The target is a bacterial rhodanese-related sulfurtransferase.

Target sequence: MSNLLTSLQNWYKSKCDGVWEHSYGIEIDTLDNPGWRVSLSGENNKKNINIFLERSDKNWVSIKADSNEFVAYGGIDNLDEMLHHALIWIKNEKIVLDD

Starting binder sequence: QRDSRDTARALFELTDERGNTAPFLAELTADELARLRARAERRGEGFLTKIFPVQVAGKTERVMVEASRRRGESPEIEPLPGNDRVRLLPV

Structure prediction before any mutation:
């Protein structure tokens, strides 16, 4: 069924090379108000994400990702959704067009 | 005694779906600042979000921003990532 944790574990494992993990990784943290913050760092050539959806006080996501970093904030109910977007981001690379 | 270094505030502009704009001041309470500082001291960095009511074009919008603090640094207030309708107003 859902492999979110396994997929994140495999991603982190694939990135570790004795150097990368000293600067980059995964952070999952709680907000004081409450909610979740998720960040993934240390990538390159990933597609941009810009999502803002407010459904209710407990059910919202605000996500920005660029080529290198994914940062998401969300409501108390939204951790699975945030991690799902993170996994989409790590699998999607930009299309490089020659000009 | 109040310490201006522990006051976290920022002036933003909200743009609604129809292009109307309104400024708003985002300020943390003393209690929110104290909690953010305590978390930063214990864990290196802390985060929260806060909702402000903003009057724009005769309607009240609910606008959320994020605040963060790293150990030994001043707090910062920024637009939520992914929310393009909120921007920091220039000095």
């Amino acid at each position: 069924m859902s492999n979110l944790l396994t997929s994140l574990q495999n991603w982190y494992k694939s990135k570790c090379d004795g150097v990368w993990e000293h600067s980059y990784g995964i952070e999952i943290d709680t907000l004081d108000n409450p909610g979740w913050r998720v960040s993934l760092s240390g990538e390159n050539n990933k597609k941009n994400i810009n999502i803002f959806l407010e459904r209710s006080d407990k059910n919202w996501v605000s996500i920005k990702a660029d080529s290198n970093e994914f940062v998401a904030y969300g409501g108390i109910d939204n951790l699975d959704e945030m991690l799902h977007h993170a996994l989409i981001w790590i699998k999607n690379e930009k299309i490089v067009l020659d000009d | 005694q109040r310490d201006s270094r522990d006051t976290a505030r920022a002036l933003f502009e909200l743009t609604d779906e129809r292009g109307n704009t309104a400024p708003f001041l985002a300020e943390l309470t003393a209690d929110e600042l104290a909690r953010l500082r305590a978390r930063a001291e214990r864990r290196g960095e802390g985060f929260l979000t806060k909702i402000f009511p903003v009057q724009v074009a005769g309607k009240t919008e609910r606008v959320m921003v994020e605040a963060s603090r790293r150990r030994g640094e001043s707090p910062e207030i920024e637009p939520l990532p992914g929310n393009d309708r909120v921007r920091l107003l220039p000095v």

All structures and outcomes here are computed rather than measured, with binding judged by how a model scores the interface.

What does R43Y/F47D do to the starting binder? It is predicted to diminish binding greatly. In the starting design, Arg43 on helix 1 forms a salt bridge with the target's Asp29, and Phe47 on strand 3 rests against the target's Arg37. The mutant cannot be placed on the target with confidence, so its contacts are unknown. Removing a positive charge and adding a negative one near an acidic patch is a plausible cause, though the two changes cannot be separated. The starting design remains the current lead.

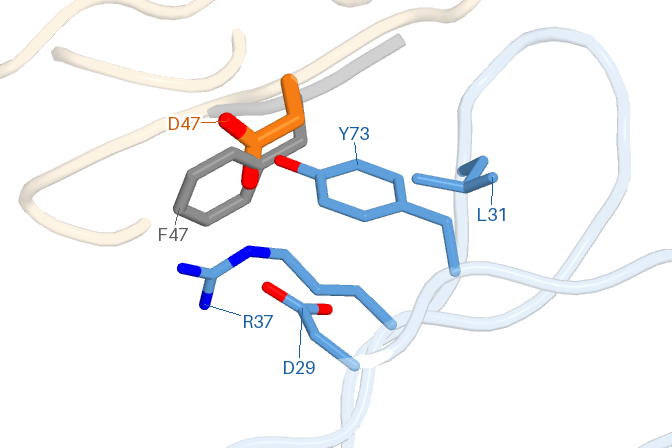
F47D is laid onto the earlier design's pose, with the old side chain in gray, the new one in orange, and target residues Asp29, Leu31, Arg37 and Tyr73 in blue. The close-ups each come from a single predicted structure, whose polar contacts are dashed; the text follows the consensus of the predictions, so the two can differ.

How does L48K/M64R fare? This mutant is far superior by the score. Binder position 48, on strand 3, only grazes the target as either leucine or lysine. On strand 4, the binder's Met64 lies against the target's Trp60, and Arg64 keeps that contact while adding a salt bridge to the target's Glu54. Arginine suits such a site, with a long stem to cover a ring and a charged tip to meet an acid. The bridge is the likeliest source of the gain, which comes even though binder Thr49 stops touching target Tyr73. Both changes go into the current lead.

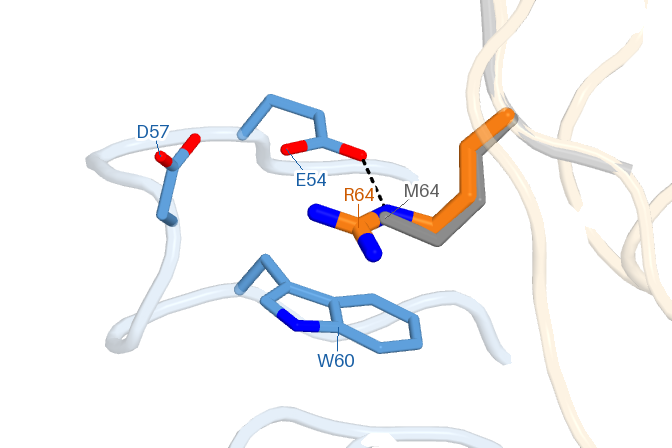
M64R is shown with target residues Glu54, Asp57 and Trp60.

What follows from R43G/R64L? Predicted binding is sharply diminished, and no reliable complex emerges. Glycine cannot reproduce the salt bridge from binder Arg43 to target Asp29, nor can leucine reproduce the one from binder Arg64 to target Glu54. Glycine also tends to loosen helices. Any of these effects could contribute, and neither change is kept.

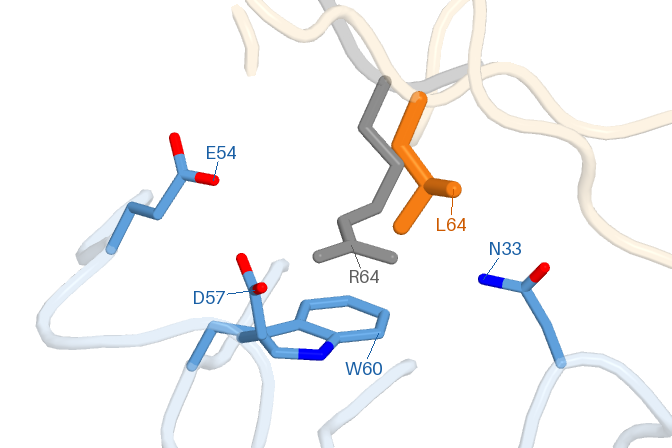
R64L is shown with target residues Asn33, Glu54, Asp57 and Trp60.

And if two valines come in, as F47V/L80V? The mutant is far inferior by the score. The binder's Val47 keeps the backbone hydrogen bond to target Asp32 and the contact with Tyr73, but touches Leu31 in place of Arg37. In the binder's loop, Leu80 spans the target's Trp60, Ser62 and Tyr73, whereas Val80 reaches Phe52 and Ser62. Among other shifts, binder Glu45 gains a salt bridge to target Arg37, and binder Asp84 loses its hydrogen bond to target Asn50. Valine may be too short to cover the surface at one or both sites.

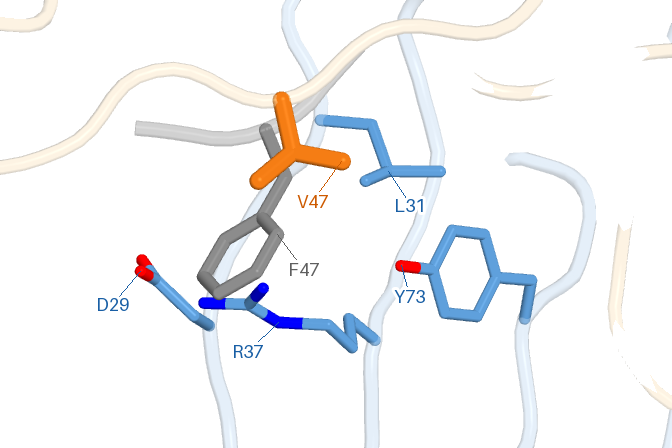
F47V appears beside the target's Asp29, Leu31, Arg37 and Tyr73.

Where does F47Y/D84A land? It is predicted to diminish binding by a wide margin, and its position on the target is uncertain. Tyrosine adds a hydroxyl to a binder ring that sits against the target's Arg37 and Tyr73, while alanine removes the loop side chain that hydrogen-bonds to the target's Asn50. The cost could come from accommodating the hydroxyl, from losing that bond, or from both. The current lead stands.

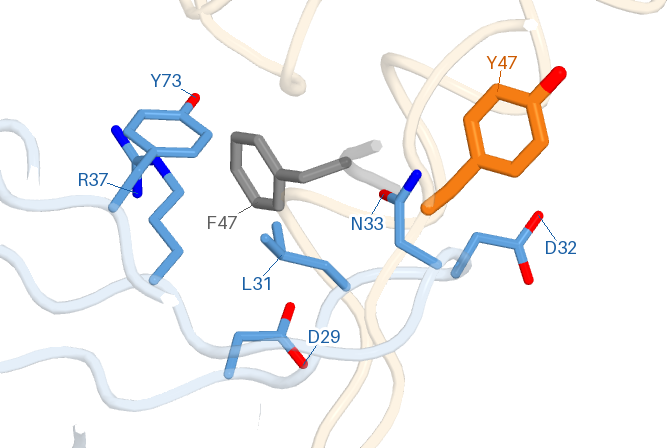
F47Y is overlaid on the earlier pose, among target residues Asp29, Leu31, Asp32, Asn33, Arg37 and Tyr73.

What about F47L on its own? Predicted binding is essentially unchanged. Like phenylalanine, the binder's Leu47 contacts the target's Arg37 and Tyr73 and makes the backbone hydrogen bond to Asp32, and it also touches Leu31. Nearby, binder Arg39 and Arg43 gain polar contacts, while binder Glu45 comes close to the like-charged target Asp29. An aromatic ring is therefore dispensable in this setting, perhaps because leucine is hydrophobic and long enough to do the same job. The current lead keeps Phe47.

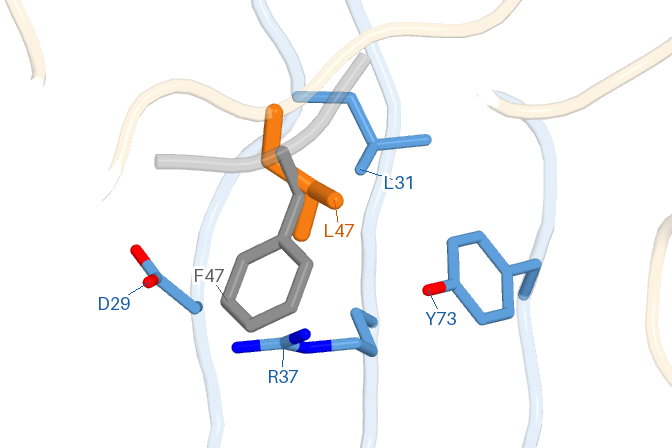
F47L is shown with target residues Asp29, Leu31, Arg37 and Tyr73.

What would you expect of R39M/F47W? The pair is predicted to boost binding. The binder's Arg39, on helix 1, gives up a salt bridge to target Asp29 and hydrogen bonds to Thr30, and Met39 leans on the target's Leu31 instead. Binder Arg43 takes over hydrogen bonding to Thr30. Meanwhile, binder Trp47 spreads across the target's Asp29, Leu31, Arg37 and Tyr73 with the backbone bond to Asp32 intact. The broad indole ring plausibly repays the lost salt bridge, although neither change is tested alone. This mutant becomes the current lead.

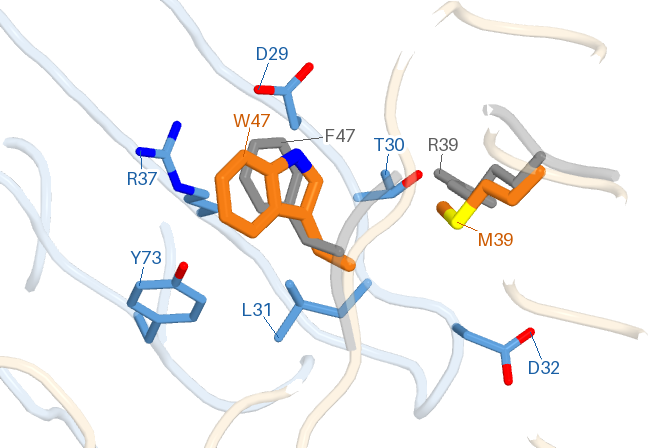
F47W and R39M are shown with target residues Asp29, Thr30, Leu31, Asp32, Arg37 and Tyr73.

How does W47Y/L80A compare? It is inferior by the score. The binder's Tyr47 still meets the target's Asp29 and Arg37, even hydrogen-bonding to the arginine, but it loses Leu31 and Tyr73. Binder Ala80 only brushes target Ser62, where leucine lies against both Ser62 and Tyr73. The bond from binder Asp84 to target Asn50 also disappears. Both changes shrink a hydrophobic side chain, and the contacts gained apparently fail to make up for it. Neither is carried forward.

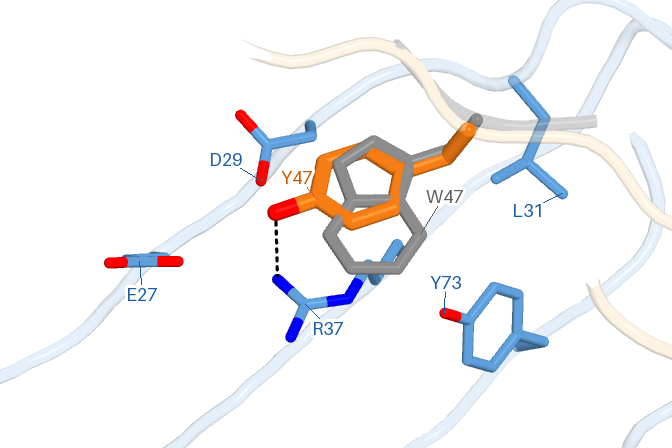
W47Y appears with the target's Glu27, Asp29, Leu31, Arg37 and Tyr73.

What does R64L do alone? It greatly diminishes predicted binding, leaving no trustworthy model of the complex. The binder's Arg64 pairs with the target's Glu54 and lies along Trp60. Leucine offers hydrophobic surface, but it is shorter and has nothing with which to engage an acid. With no second change to share the responsibility, position 64 clearly matters to the prediction, and arginine stays.

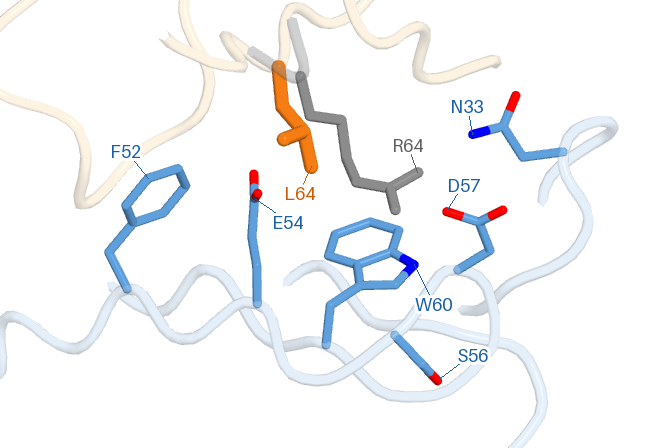
R64L is shown among target residues Asn33, Phe52, Glu54, Ser56, Asp57 and Trp60.

And I51N/R64M? The score rates this mutant far inferior to the current lead. The binder's Ile51, on strand 3, has only a glancing contact with target Asp57, and Asn51 has no consistent partner. Binder Met64 preserves the contact with target Trp60 but loses the salt bridge to Glu54. This suggests that covering the tryptophan is not enough, though asparagine, a poorer strand former than isoleucine, may add a cost of its own.

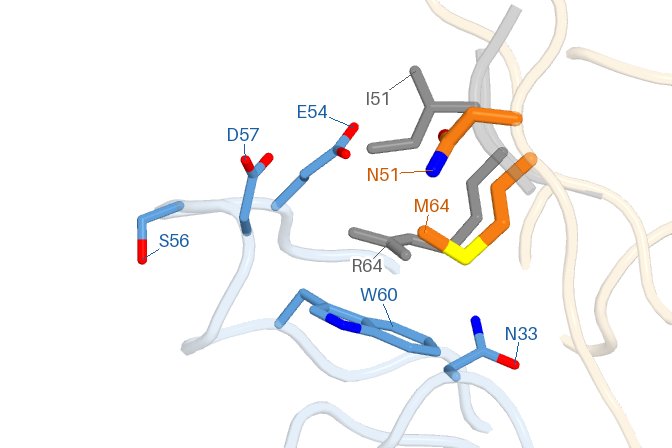
R64M and I51N are shown with target residues Asn33, Glu54, Ser56, Asp57 and Trp60.

What happens with W47L/K50H? Binding is predicted to diminish steeply, and the model settles on no dependable arrangement. Leucine is smaller than the binder's Trp47, which stretches over the target's Asp29, Leu31, Arg37 and Tyr73. Binder Lys50, on strand 3, has no lasting contact with the target. Since leucine matches phenylalanine in an earlier mutant, the contacts do not fully explain so large a drop. Histidine may disturb the binder itself, or position 47 may matter more once binder Arg39 is gone.

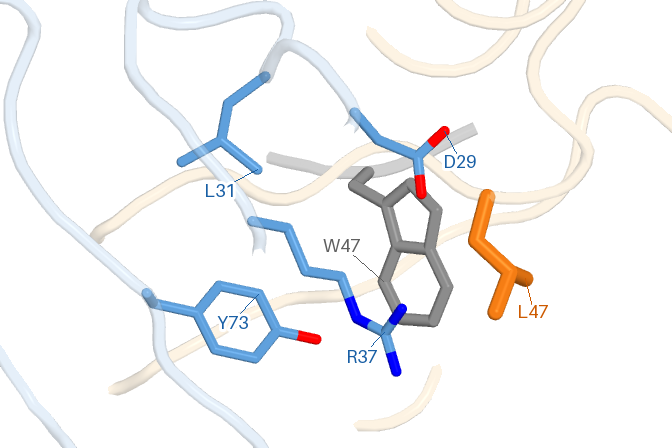
W47L is laid onto the earlier pose beside target residues Asp29, Leu31, Arg37 and Tyr73.

How does the binder's loop take G82D/D84P? The result is far inferior by the score, with no convincing placement on the target. Binder Gly82 skims the target's strands at Asn50 to Phe52 and Ser62 to Lys64, where there may be little room for an aspartate. Proline at binder position 84 cannot supply aspartate's hydrogen bond to target Asn50, and it restricts the backbone. Either change could reshape the loop, and both are left behind.

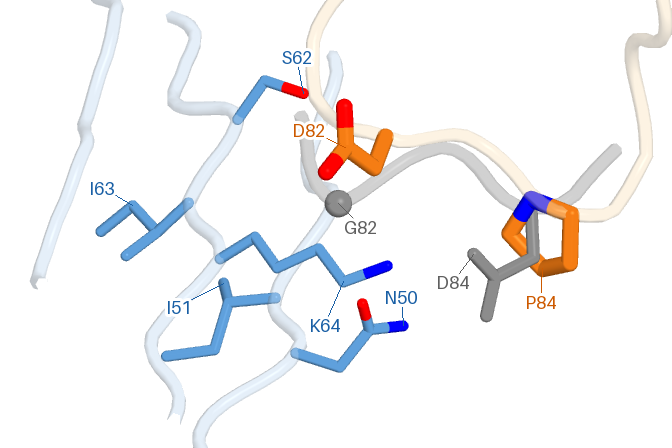
G82D and D84P are overlaid on the earlier pose with target residues Asn50, Ile51, Ser62, Ile63 and Lys64.

What is the effect of E66L? It is predicted to boost binding. The binder's Glu66, on strand 4, both touches the target's Tyr73 and hydrogen-bonds to it. Leu66 keeps only the nonpolar contact, and binder Leu80 now also reaches target Phe52. A carboxylate pays a price for shedding water at an interface, and a hydrogen bond does not always recover it. Leucine probably sits against the aromatic ring at less cost. The change joins the current lead.

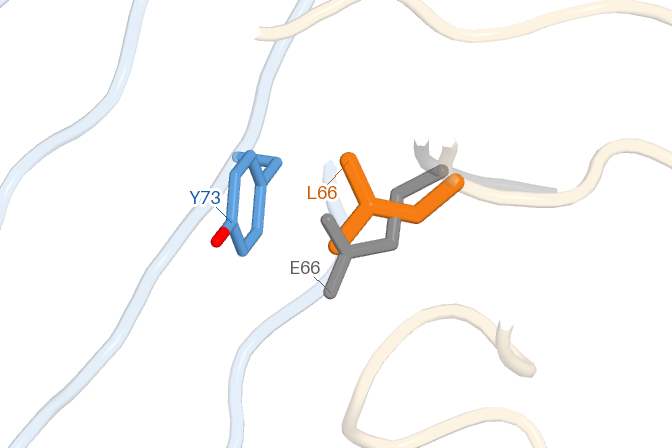
E66L is shown next to the target's Tyr73.

Where does L80V/N83E leave the design? Predicted binding is heavily diminished, and the complex cannot be modelled with confidence. In the current lead, Leu80 nestles among the target's Phe52, Trp60, Ser62 and Tyr73, and binder Asn83 rests on Phe52. Valine shortens the first side chain, while glutamate brings a charge toward a nonpolar ring. Both mutants containing Val80 fare badly, but each carries a second change, so the case against valine is only suggestive.

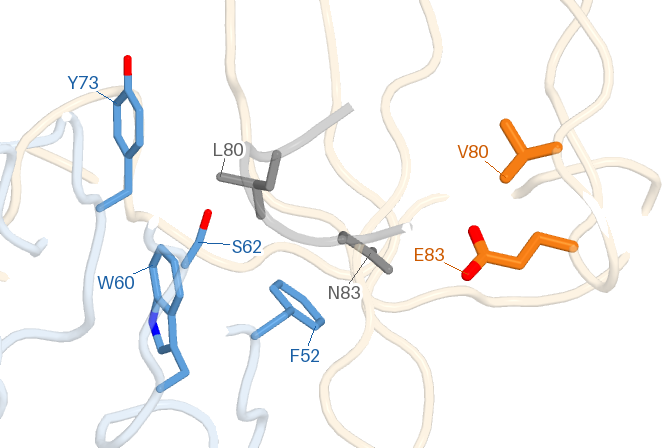
L80V and N83E are laid onto the earlier pose with target residues Phe52, Trp60, Ser62 and Tyr73.

What of R43Y/L80Q? This mutant is far inferior by the score, and its contacts cannot be read reliably. Tyrosine replaces the binder arginine that hydrogen-bonds to the side chain and backbone of target Thr30. Glutamine puts a polar amide where binder Leu80 meets a largely aromatic patch. An amide buried without partners would be costly, although a bulky ring at binder position 43 might also fit poorly. The current lead is retained.

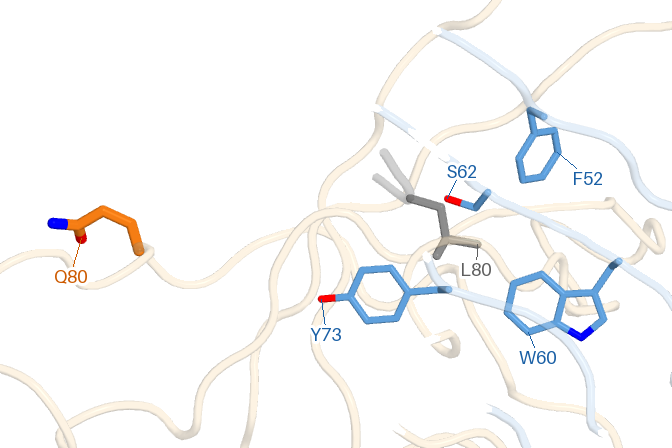
L80Q is superimposed on the earlier pose among the target's Phe52, Trp60, Ser62 and Tyr73.

And L80M by itself? It comes out about level by the score. The binder's Met80 touches the same target residues as leucine, namely Phe52, Trp60, Ser62 and Tyr73, so the patch seems to accept either nonpolar side chain of this size. The hydrogen bond from binder Asp84 to target Asn50 is lost with no evident net penalty, which suggests that this bond is not essential. Leu80 stays in the current lead.

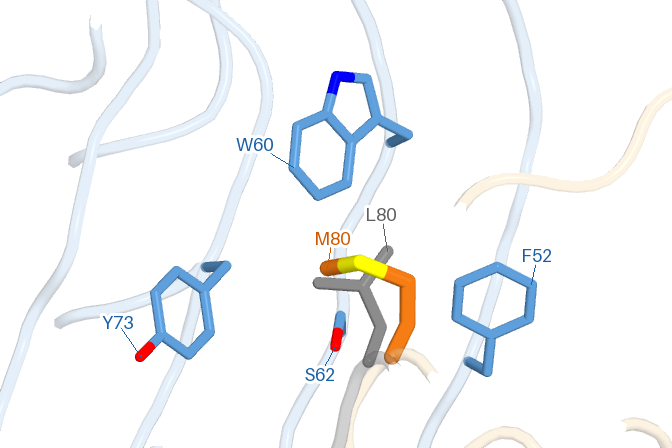
L80M is shown with target residues Phe52, Trp60, Ser62 and Tyr73.

How does R64H turn out? It is predicted to diminish binding. The binder's His64 still lies against target Trp60, but its link to Glu54 is a hydrogen bond where arginine's is a salt bridge. Histidine is shorter and mostly uncharged at neutral pH. The loss is milder than with R64L, which fits the idea that a polar partner for Glu54 helps and a positively charged one helps more. Arg64 is kept.

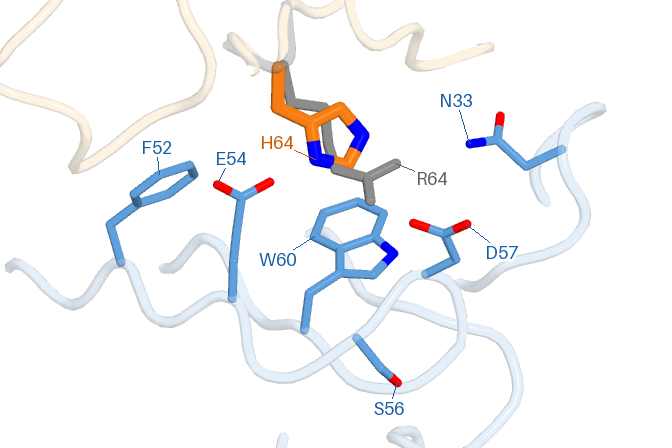
R64H appears among target residues Asn33, Phe52, Glu54, Ser56, Asp57 and Trp60.

What do the helix 1 changes R35E/M39L bring? The mutant is inferior by the score. The binder's Arg35 forms a salt bridge with Asp32 in a target loop, and Glu35 sets a negative charge beside that same acid. Binder Met39 also rests on Asp32, which Leu39 hardly reaches. Binder Lys48 picks up a salt bridge to Asp32, possibly softening the loss. Charge repulsion is a natural explanation, but the looser contact at position 39 may share in it, and neither change is adopted.

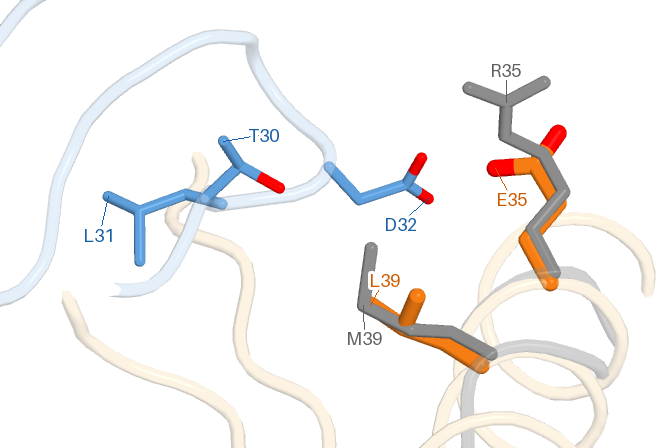
M39L and R35E are shown with target residues Thr30, Leu31 and Asp32.

What does R43N do? Predicted binding stays about the same. The binder's Arg43 hydrogen-bonds to the backbone and side chain of target Thr30, whereas Asn43 makes no persistent contact. Those bonds appear to add little, perhaps because water can replace them. A contact seen in a structure need not be one the design depends on. The current lead keeps Arg43.

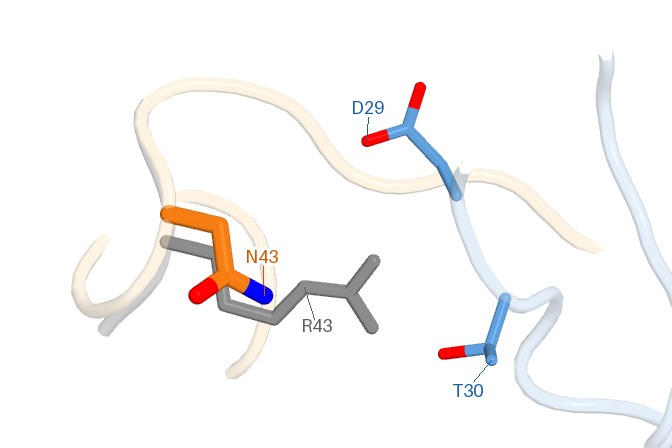
R43N is shown beside the target's Asp29 and Thr30.

Which design, then, ranks highest overall? It is the one carrying R39M/F47W/L48K/M64R/E66L, which is far superior to the start by the score and has a confidently predicted interface.

Final binder sequence: QRDSRDTARALFELTDERGNTAPFLAELTADELARLRAMAERRGEGWKTKIFPVQVAGKTERVRVLASRRRGESPEIEPLPGNDRVRLLPV

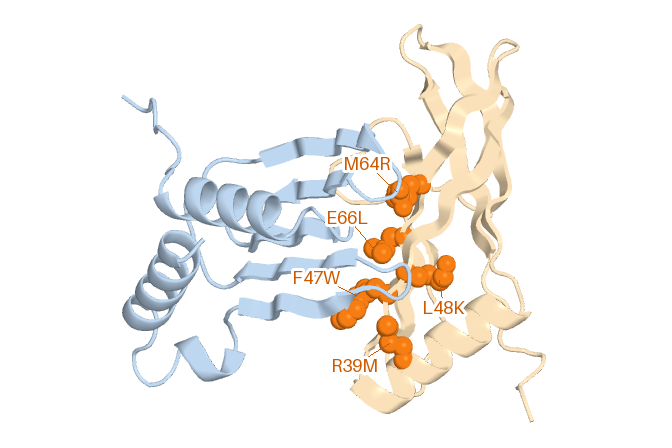
The whole final complex is shown with the target in pale blue, the binder in pale orange, and the side chains that differ from the start as orange spheres.

So what does this target want from a binder? The predictions favor broad nonpolar contact across its strands, with positive charges placed at particular acids. The clearest case is binder position 64, where arginine both covers target Trp60 and pairs with Glu54. At binder position 66, leucine is preferred to glutamate against target Tyr73. Binder position 47 appears to want a sizeable hydrophobic side chain: leucine and phenylalanine are comparable, and tryptophan together with Met39 ranks higher. At binder position 80, leucine or methionine suits the patch formed by the target's Phe52, Trp60, Ser62 and Tyr73.

Around that core, the best design keeps salt bridges from binder Arg35 and Arg62 to target Asp32 and Asp57, respectively, and hydrogen bonds from binder Thr49 and Pro81 to target Asn33 and Ser62, though none is tested in isolation. Binder position 43 tolerates asparagine. The predictions most directly disfavor losing the arginine at binder position 64. On the weaker evidence of paired changes, they also disfavor small or polar side chains at binder positions 47 and 80, an acid facing target Asp32, and added acids or proline in the binder loop from Gly82 to Asp84.